# Redesigning a nanobody against a DUF4258 domain-containing protein

The target is a DUF4258 domain-containing protein from Thermodesulfobacteriota: MGFTEVKARILNCLRSGEYDHEARGKIEVKNLLACGQVTEEDVIRLVSRTNGGQYVVSPHHADQTVMVHVFRPIHHGVTWYIKFYFIEPGAVFISVHL

The starting nanobody, numbered sequentially along its chain: QVQLQESGGGLVQAGGSLRLSCAASGTTLRIDIMGWYRQAPGKEREFVATILESGFTIYADSVKGRFTISRDNAKNTVYLQMNSLKPEDTAVYYCAVDPWDDERPEKENYYWGQGTQVTVSS

Backbone model:
């Protein structure tokens, strides 16, 4: 699955509400969407602004059959980190932060 | 096409305060990102603060705790409240806006104001 398909899929998950968040450490620092400091629309716009040069993918450290997708949109000197994986029918966000 | 009008600059003593305003006109698009940048003589333009349409704010480390960015979405106006001013804050301050275009979301298309001078005397 390439960048264009990954981007379309995560946008569909965001727009349909088919997503959840990993329960890890300090959510309020690492996942601004989960803690409510940024909105769903903010994340949709950040993802939409992301191009293929700002994307990497790697296997999940705990389960190498799961691919972790990382978007790093950089706009006007501000870099965001948006990290997630897919579990049908939705997605799980690991990170949404600066 | 987008027109930006900054105001509120001037001369102020160290420790003083100023409030900058910037009104955007000439677009029907929602403005996603509004921000402030500054350029001191002989230096590169640097980021000061940005605010998303949702109200989420981001600040440069050098201004955190002293400056507050806000916006009025109904007026397409962004503000910068600058407190505890230092001589190092002396610069031309530019507002910038990035209207949201669903058809070209990846395009960075910041419109820049002409700038307003802020001078902080010691």

All structures and binding changes here come from a model's predictions for each mutant, not from measurements.

## D32E and L52V

Q: What happens with D32E in CDR1 and L52V in CDR2?

A: The mutant scores far below the starting design, which stays. Originally, binder Asp32 forms salt bridges with target Arg45 and Arg49, while Leu52 rests against target Asp42. The model cannot place the mutant reliably, perhaps because these contacts depend on side-chain length.

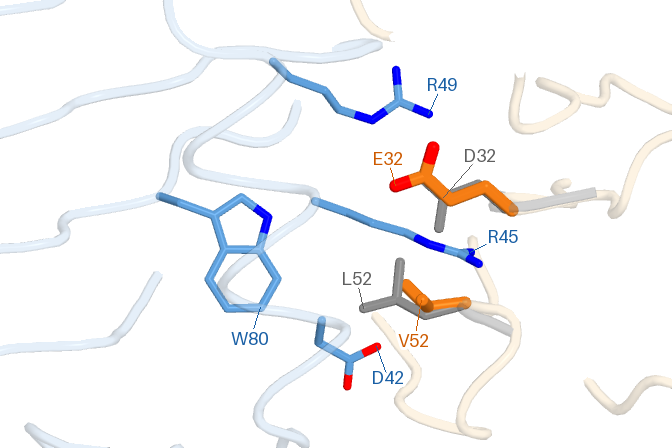
D32E and L52V overlaid on the earlier pose near target Asp42, Arg45 and Arg49, with old side chains gray, new ones orange and target residues blue. Dashes in these pictures mark polar contacts in a single prediction; the text goes by what most predictions agree on, which may be fewer bonds.

## E53R and E108P

Q: How does E53R in CDR2 fare alongside E108P in CDR3?

A: The calculation strongly disfavors the pair, and no dependable pose emerges. Binder Glu108 only grazes target His75, but Glu53 pairs with target Arg45, an attraction that arginine would plausibly turn into repulsion.

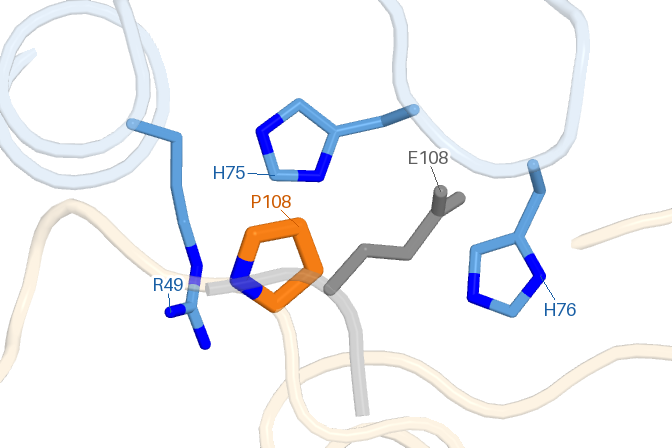
E108P near target Arg49, His75 and His76.

## R30T and Y110H

Q: What about R30T in CDR1 with Y110H in CDR3?

A: This mutant scores above the start and becomes the best design so far. Binder Arg30 pairs with target Glu41 but sits near the like-charged Arg45. Neutral Thr30 gives up both interactions, while His110 keeps tyrosine's packing against target His76. Less repulsion may help, although neighboring contacts also shift and neither replacement is tested alone.

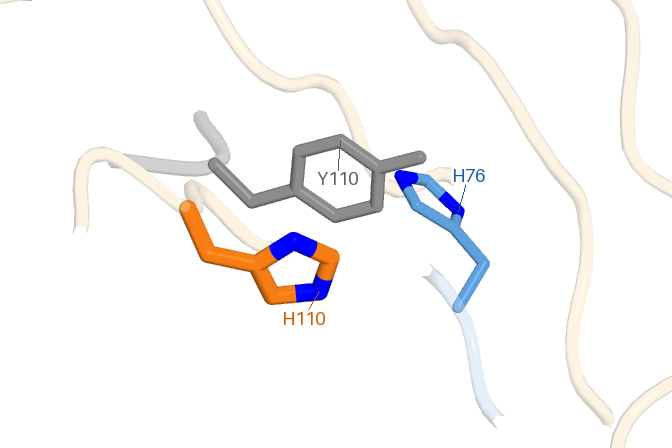
Y110H beside target His76.

## T30E and P105Y

Q: How do T30E and the CDR3 replacement P105Y compare?

A: The mutant is expected to be a much weaker binder, and its placement is uncertain. Binder Thr30 only brushes target Arg45, while Pro105 lies against target Ser48. Glutamate might be repelled by target Glu41, or tyrosine might crowd the helix carrying Ser48.

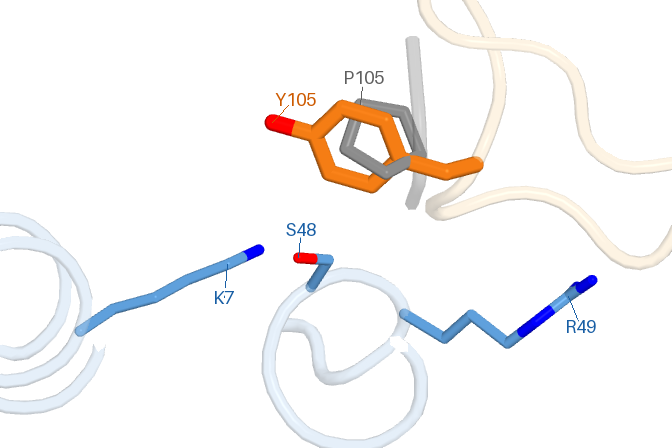
P105Y near target Lys7, Ser48 and Arg49.

## S54W and P105A

Q: What if S54W in CDR2 accompanies P105A?

A: The result scores far below the best design so far, with no trustworthy pose. Alanine trims the binder side chain facing target Ser48. Tryptophan removes the hydroxyl through which binder Ser54 hydrogen-bonds to target Asp42, and it may be too bulky there.

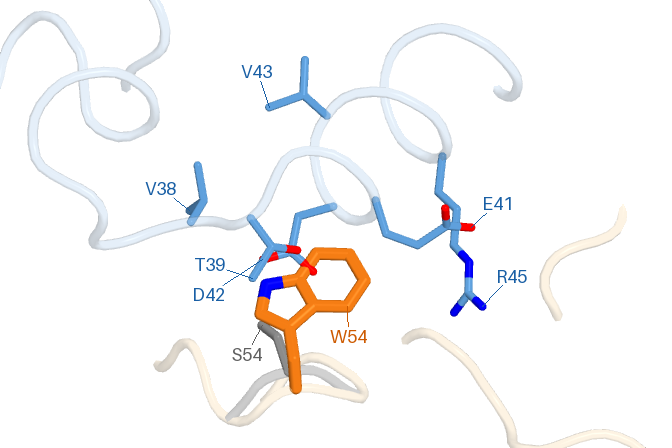
S54W overlaid on the earlier pose near target Thr39, Glu41 and Asp42.

## I33V and P105A

Q: And P105A with I33V in CDR1?

A: The calculation disfavors this mutant, so it is dropped. Binder Val33 keeps isoleucine's packing on target His75 and His76 but no longer reaches Arg49, which may explain the decline. Ala105 still meets target Ser48 in a credible pose, suggesting that S54W was the previous mutant's larger problem.

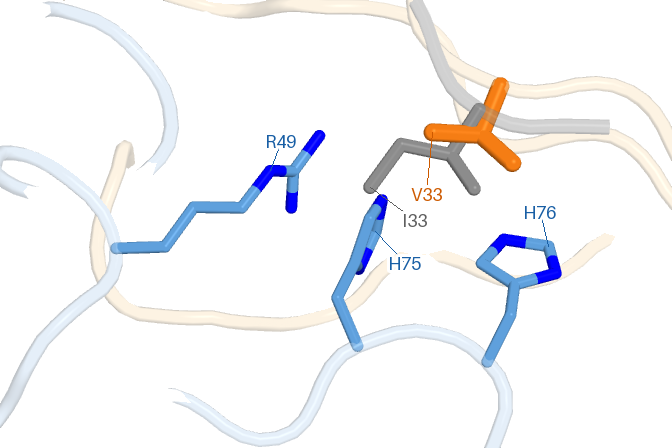
I33V near target Arg49, His75 and His76.

## T30A, L52R and P99D

Q: What comes of T30A, L52R and, in CDR3, P99D?

A: A much weaker binder is expected, and the model finds no convincing arrangement. Thr30 makes little contact, but binder Leu52 packs against target Asp42 and Trp80, and Pro99's backbone hydrogen-bonds to target Arg49. Arginine could clash with nearby target Arg45, and losing proline could loosen the loop.

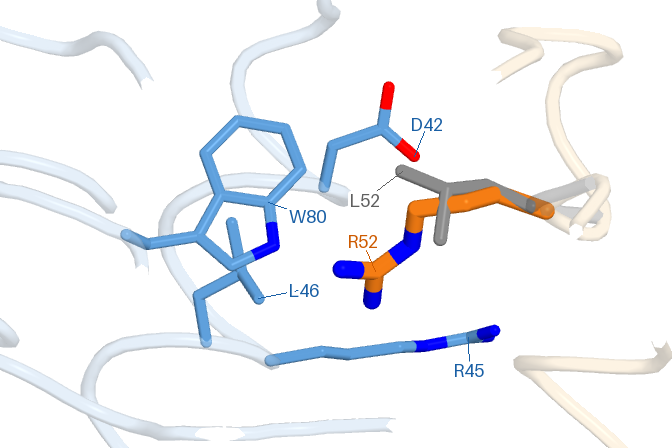
L52R overlaid on the earlier pose near target Asp42, Arg45 and Trp80.

## T50Q, V97Y and W100E

Q: How does T50Q in CDR2 do with V97Y and W100E in CDR3?

A: The trio is heavily disfavored, leaving the pose unresolved. Binder Thr50 touches target His76, Val97 has no steady partner, and Trp100 spreads across target Arg45, Ser48 and Arg49. Glutamate suits those arginines in charge, but probably cannot replace the broad ring.

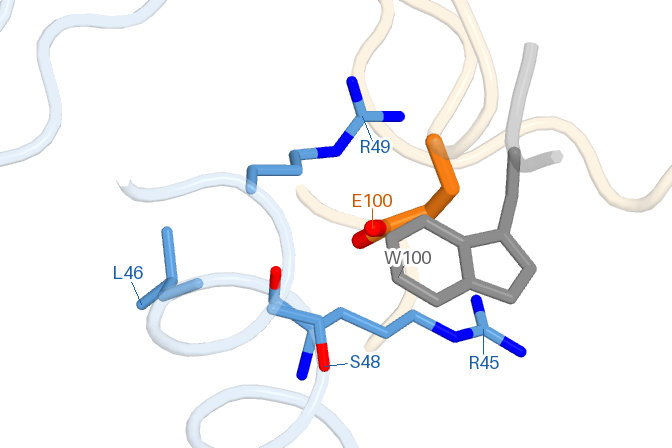
W100E overlaid on the earlier pose near target Arg45, Ser48 and Arg49.

## T30L, D32N and I58T

Q: What follows from T30L, D32N and, in CDR2, I58T?

A: The mutant scores below the best design so far and is set aside. Binder Leu30, like threonine, just skims target Arg45. Neutral Asn32 loses aspartate's salt bridge to target Arg49, a plausible cost. Thr58 keeps target Val78 and Leu98 but loses Trp80, and puts a hydroxyl against a greasy patch.

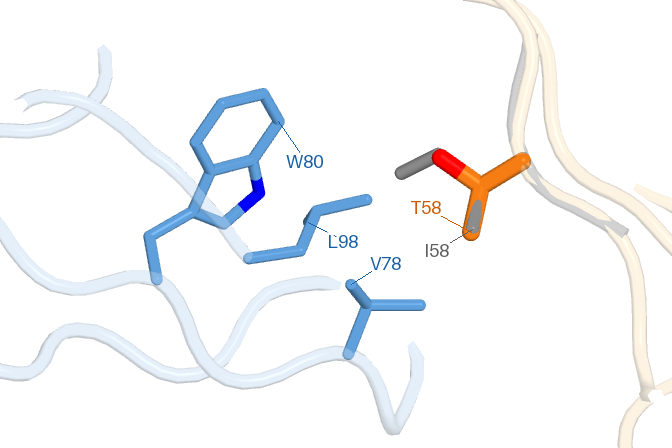
I58T near target Val78, Trp80 and Leu98.

## I58V, E108Y and H110V

Q: How does the combination of I58V, E108Y and H110V fare?

A: It is expected to be a stronger binder, and all three replacements carry forward. Where binder Glu108 has no lasting contact, Tyr108 packs on target Arg49, His75 and His76 and hydrogen-bonds to His75 and the Ile74 backbone. An aromatic ring with a polar tip suits that surface and is the likeliest contributor, though not isolated.

Binder Val110 still touches target His76, and Val58 keeps target Val78 and Leu98 while losing Trp80. Binder Asp32 and Asp98 also regain salt bridges to target Arg45 and Arg49, respectively.

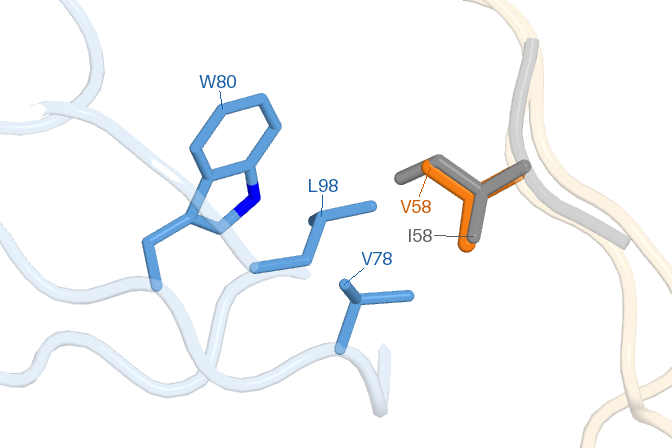
I58V near target Val78, Trp80 and Leu98.

## I33T and E106W

Q: What do I33T and the CDR3 replacement E106W bring?

A: The calculation favors them, making this the best design so far. Binder Thr33 keeps isoleucine's packing on target His76 and adds a hydrogen bond to His75, which may account for the gain. Trp106, like the glutamate before it, only skirts target Lys7, Ser48 and Arg49, so contacts say little about its role.

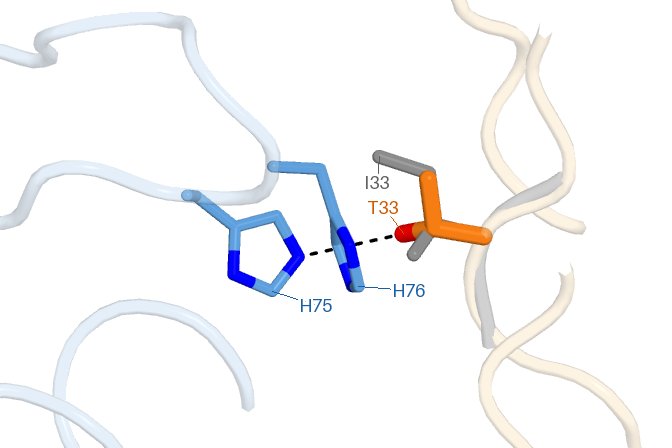
I33T beside target His75 and His76.

## T30R, T33P and E53R

Q: What happens with T30R, T33P and E53R together?

A: The mutant scores far below the best design so far. Binder Arg53 swaps a salt bridge with target Arg45 for a like-charge encounter, Pro33 loses the hydrogen bond to target His75, and Arg30 makes only glancing contact. Binder Asp32 also loses its bonds to target Arg49 and His75, so the damage appears to spread.

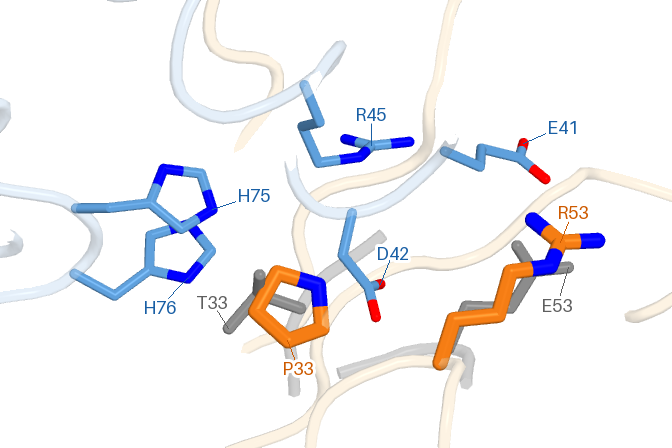
T33P and E53R near target Arg45, His75 and His76.

## P99T, W100F and P105G

Q: How does CDR3 respond to P99T, W100F and P105G?

A: The calculation strongly disfavors the mutant and cannot settle on a pose. Both binder prolines touch the target only lightly but may stiffen the loop. Phenylalanine also offers less surface than Trp100 for covering target Arg45, Ser48 and Arg49.

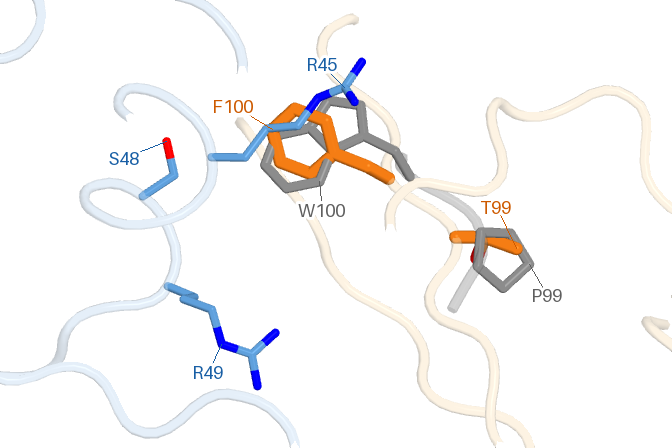
W100F and P99T near target Arg45, Ser48 and Arg49.

## S54L and F56L

Q: What about S54L and F56L, both in CDR2?

A: This mutant is expected to be a far weaker binder, without a reliable pose. Binder Phe56 nestles among target Leu32, Gln37, Val38, Trp80 and Leu98, a mostly hydrophobic pocket that leucine may underfill. Leu54 cannot reproduce serine's hydrogen bond to target Asp42.

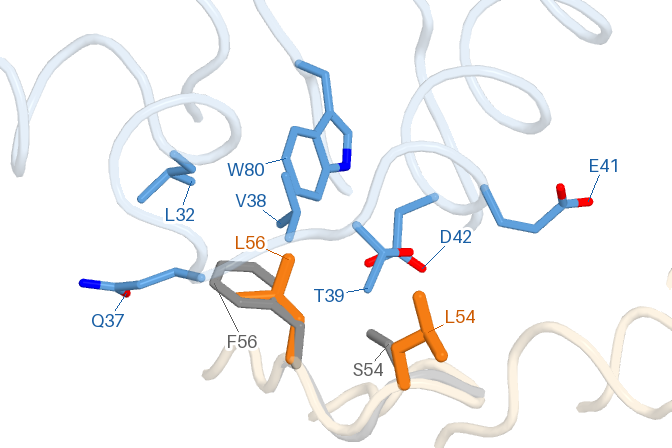
F56L and S54L overlaid on the earlier pose near target Leu32, Val38, Asp42 and Trp80.

## D32P and D98L

Q: Where does D32P land with D98L in CDR3?

A: It scores far below the best design so far, and its docking is uncertain. Binder Asp32 bonds to target Arg45, Arg49 and His75, and Asp98 to target Arg49 and His76. Two nonpolar replacements probably leave this basic patch short of partners.

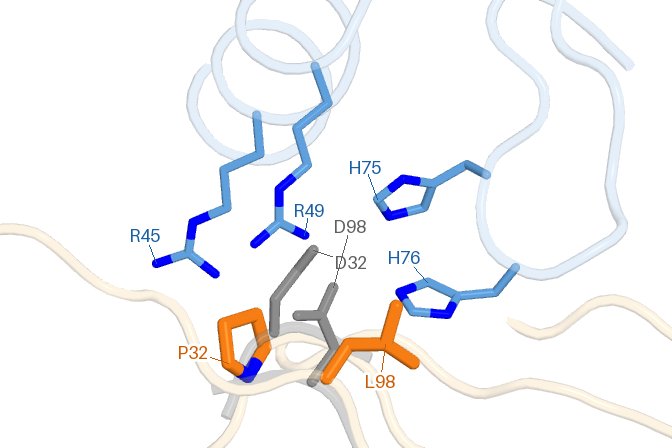
D32P and D98L overlaid on the earlier pose near target Arg45, Arg49, His75 and His76.

## T33R, D98G and Y108E

Q: What is the effect of T33R, D98G and Y108E?

A: They are sharply disfavored, and no clear pose results. Binder Thr33, Asp98 and Tyr108 together engage target Arg49, His75 and His76. The replacements remove an acid and a ring and add a positive charge near Arg49, any of which could hurt.

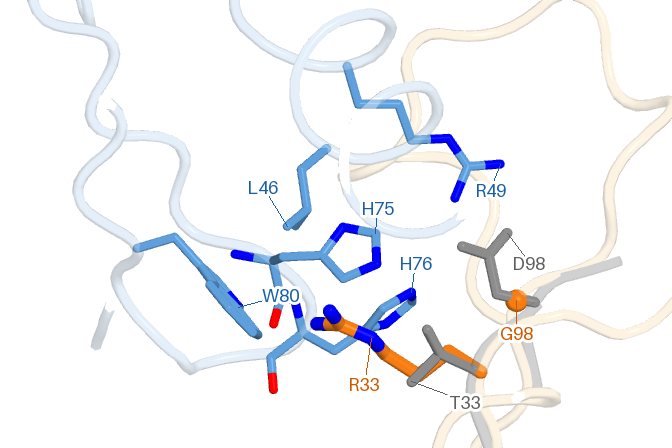
T33R and D98G overlaid on the earlier pose near target Arg49, His75 and His76.

## S54N and K107R

Q: How does S54N fare with K107R in CDR3?

A: The pair scores far below the best design so far and cannot be placed with confidence. Binder Lys107 hydrogen-bonds to target Arg49 through its backbone, which arginine could also do. Asparagine might fit less well than serine beside target Asp42, but the contacts do not explain so large a drop.

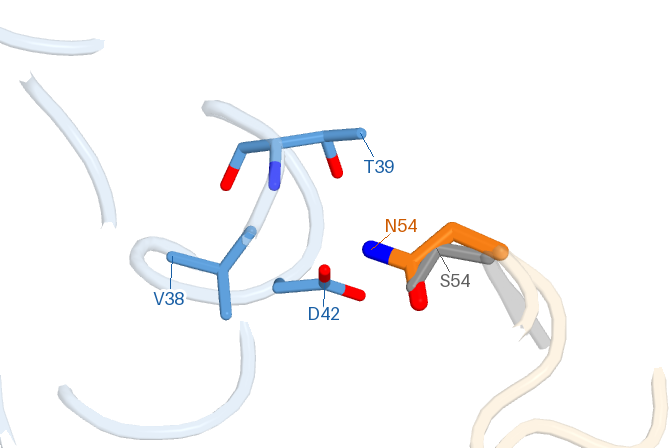
S54N overlaid on the earlier pose near target Val38, Thr39 and Asp42.

## E53Q and F56I

Q: What do E53Q and F56I do?

A: A much weaker binder is expected, with its position left in doubt. Binder Gln53 lacks the charge for a salt bridge to target Arg45, and Ile56 may fill the pocket beside target Trp80 less well than a flat ring.

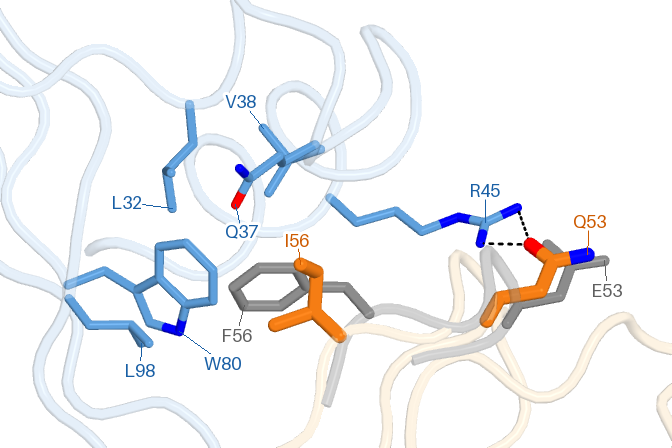
F56I and E53Q near target Leu32, Val38, Arg45 and Trp80.

## What this target wants from a binder

The best design overall carries R30T, I33T, I58V, E106W, E108Y and Y110V (by way of histidine). It scores far above the start and has a confidently predicted interface.

Its sequence is: QVQLQESGGGLVQAGGSLRLSCAASGTTLTIDTMGWYRQAPGKEREFVATILESGFTVYADSVKGRFTISRDNAKNTVYLQMNSLKPEDTAVYYCAVDPWDDERPWKYNVYWGQGTQVTVSS

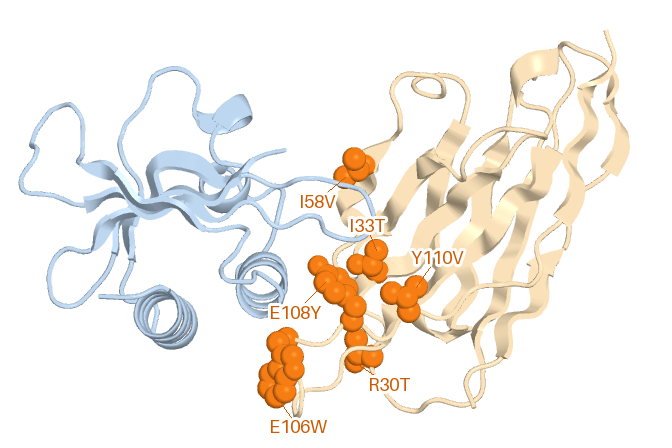
The final complex, with the target pale blue, the binder pale orange and side chains that differ from the start as orange spheres.

Replacements were always tested in groups, so preferences at single positions are inferences. The predictions favor acids at binder positions 32, 53 and 98 facing target Arg45 and Arg49, with Trp100's broad ring lying across both. Target His75 and His76 appear to suit side chains that both pack and hydrogen-bond, such as binder Thr33 and Tyr108.

The hydrophobic patch around target Val78, Trp80 and Leu98 is best served in these models by binder Phe56, supported by framework Phe47 and a nonpolar residue at 58. Beside target Asp42, the predictions favor keeping binder Leu52 and the small hydrogen-bonding Ser54.

They argue against positive charge near target Arg45, removing the binder's three acids, enlarging Ser54, or shrinking the aromatic side chains at 56 and 100.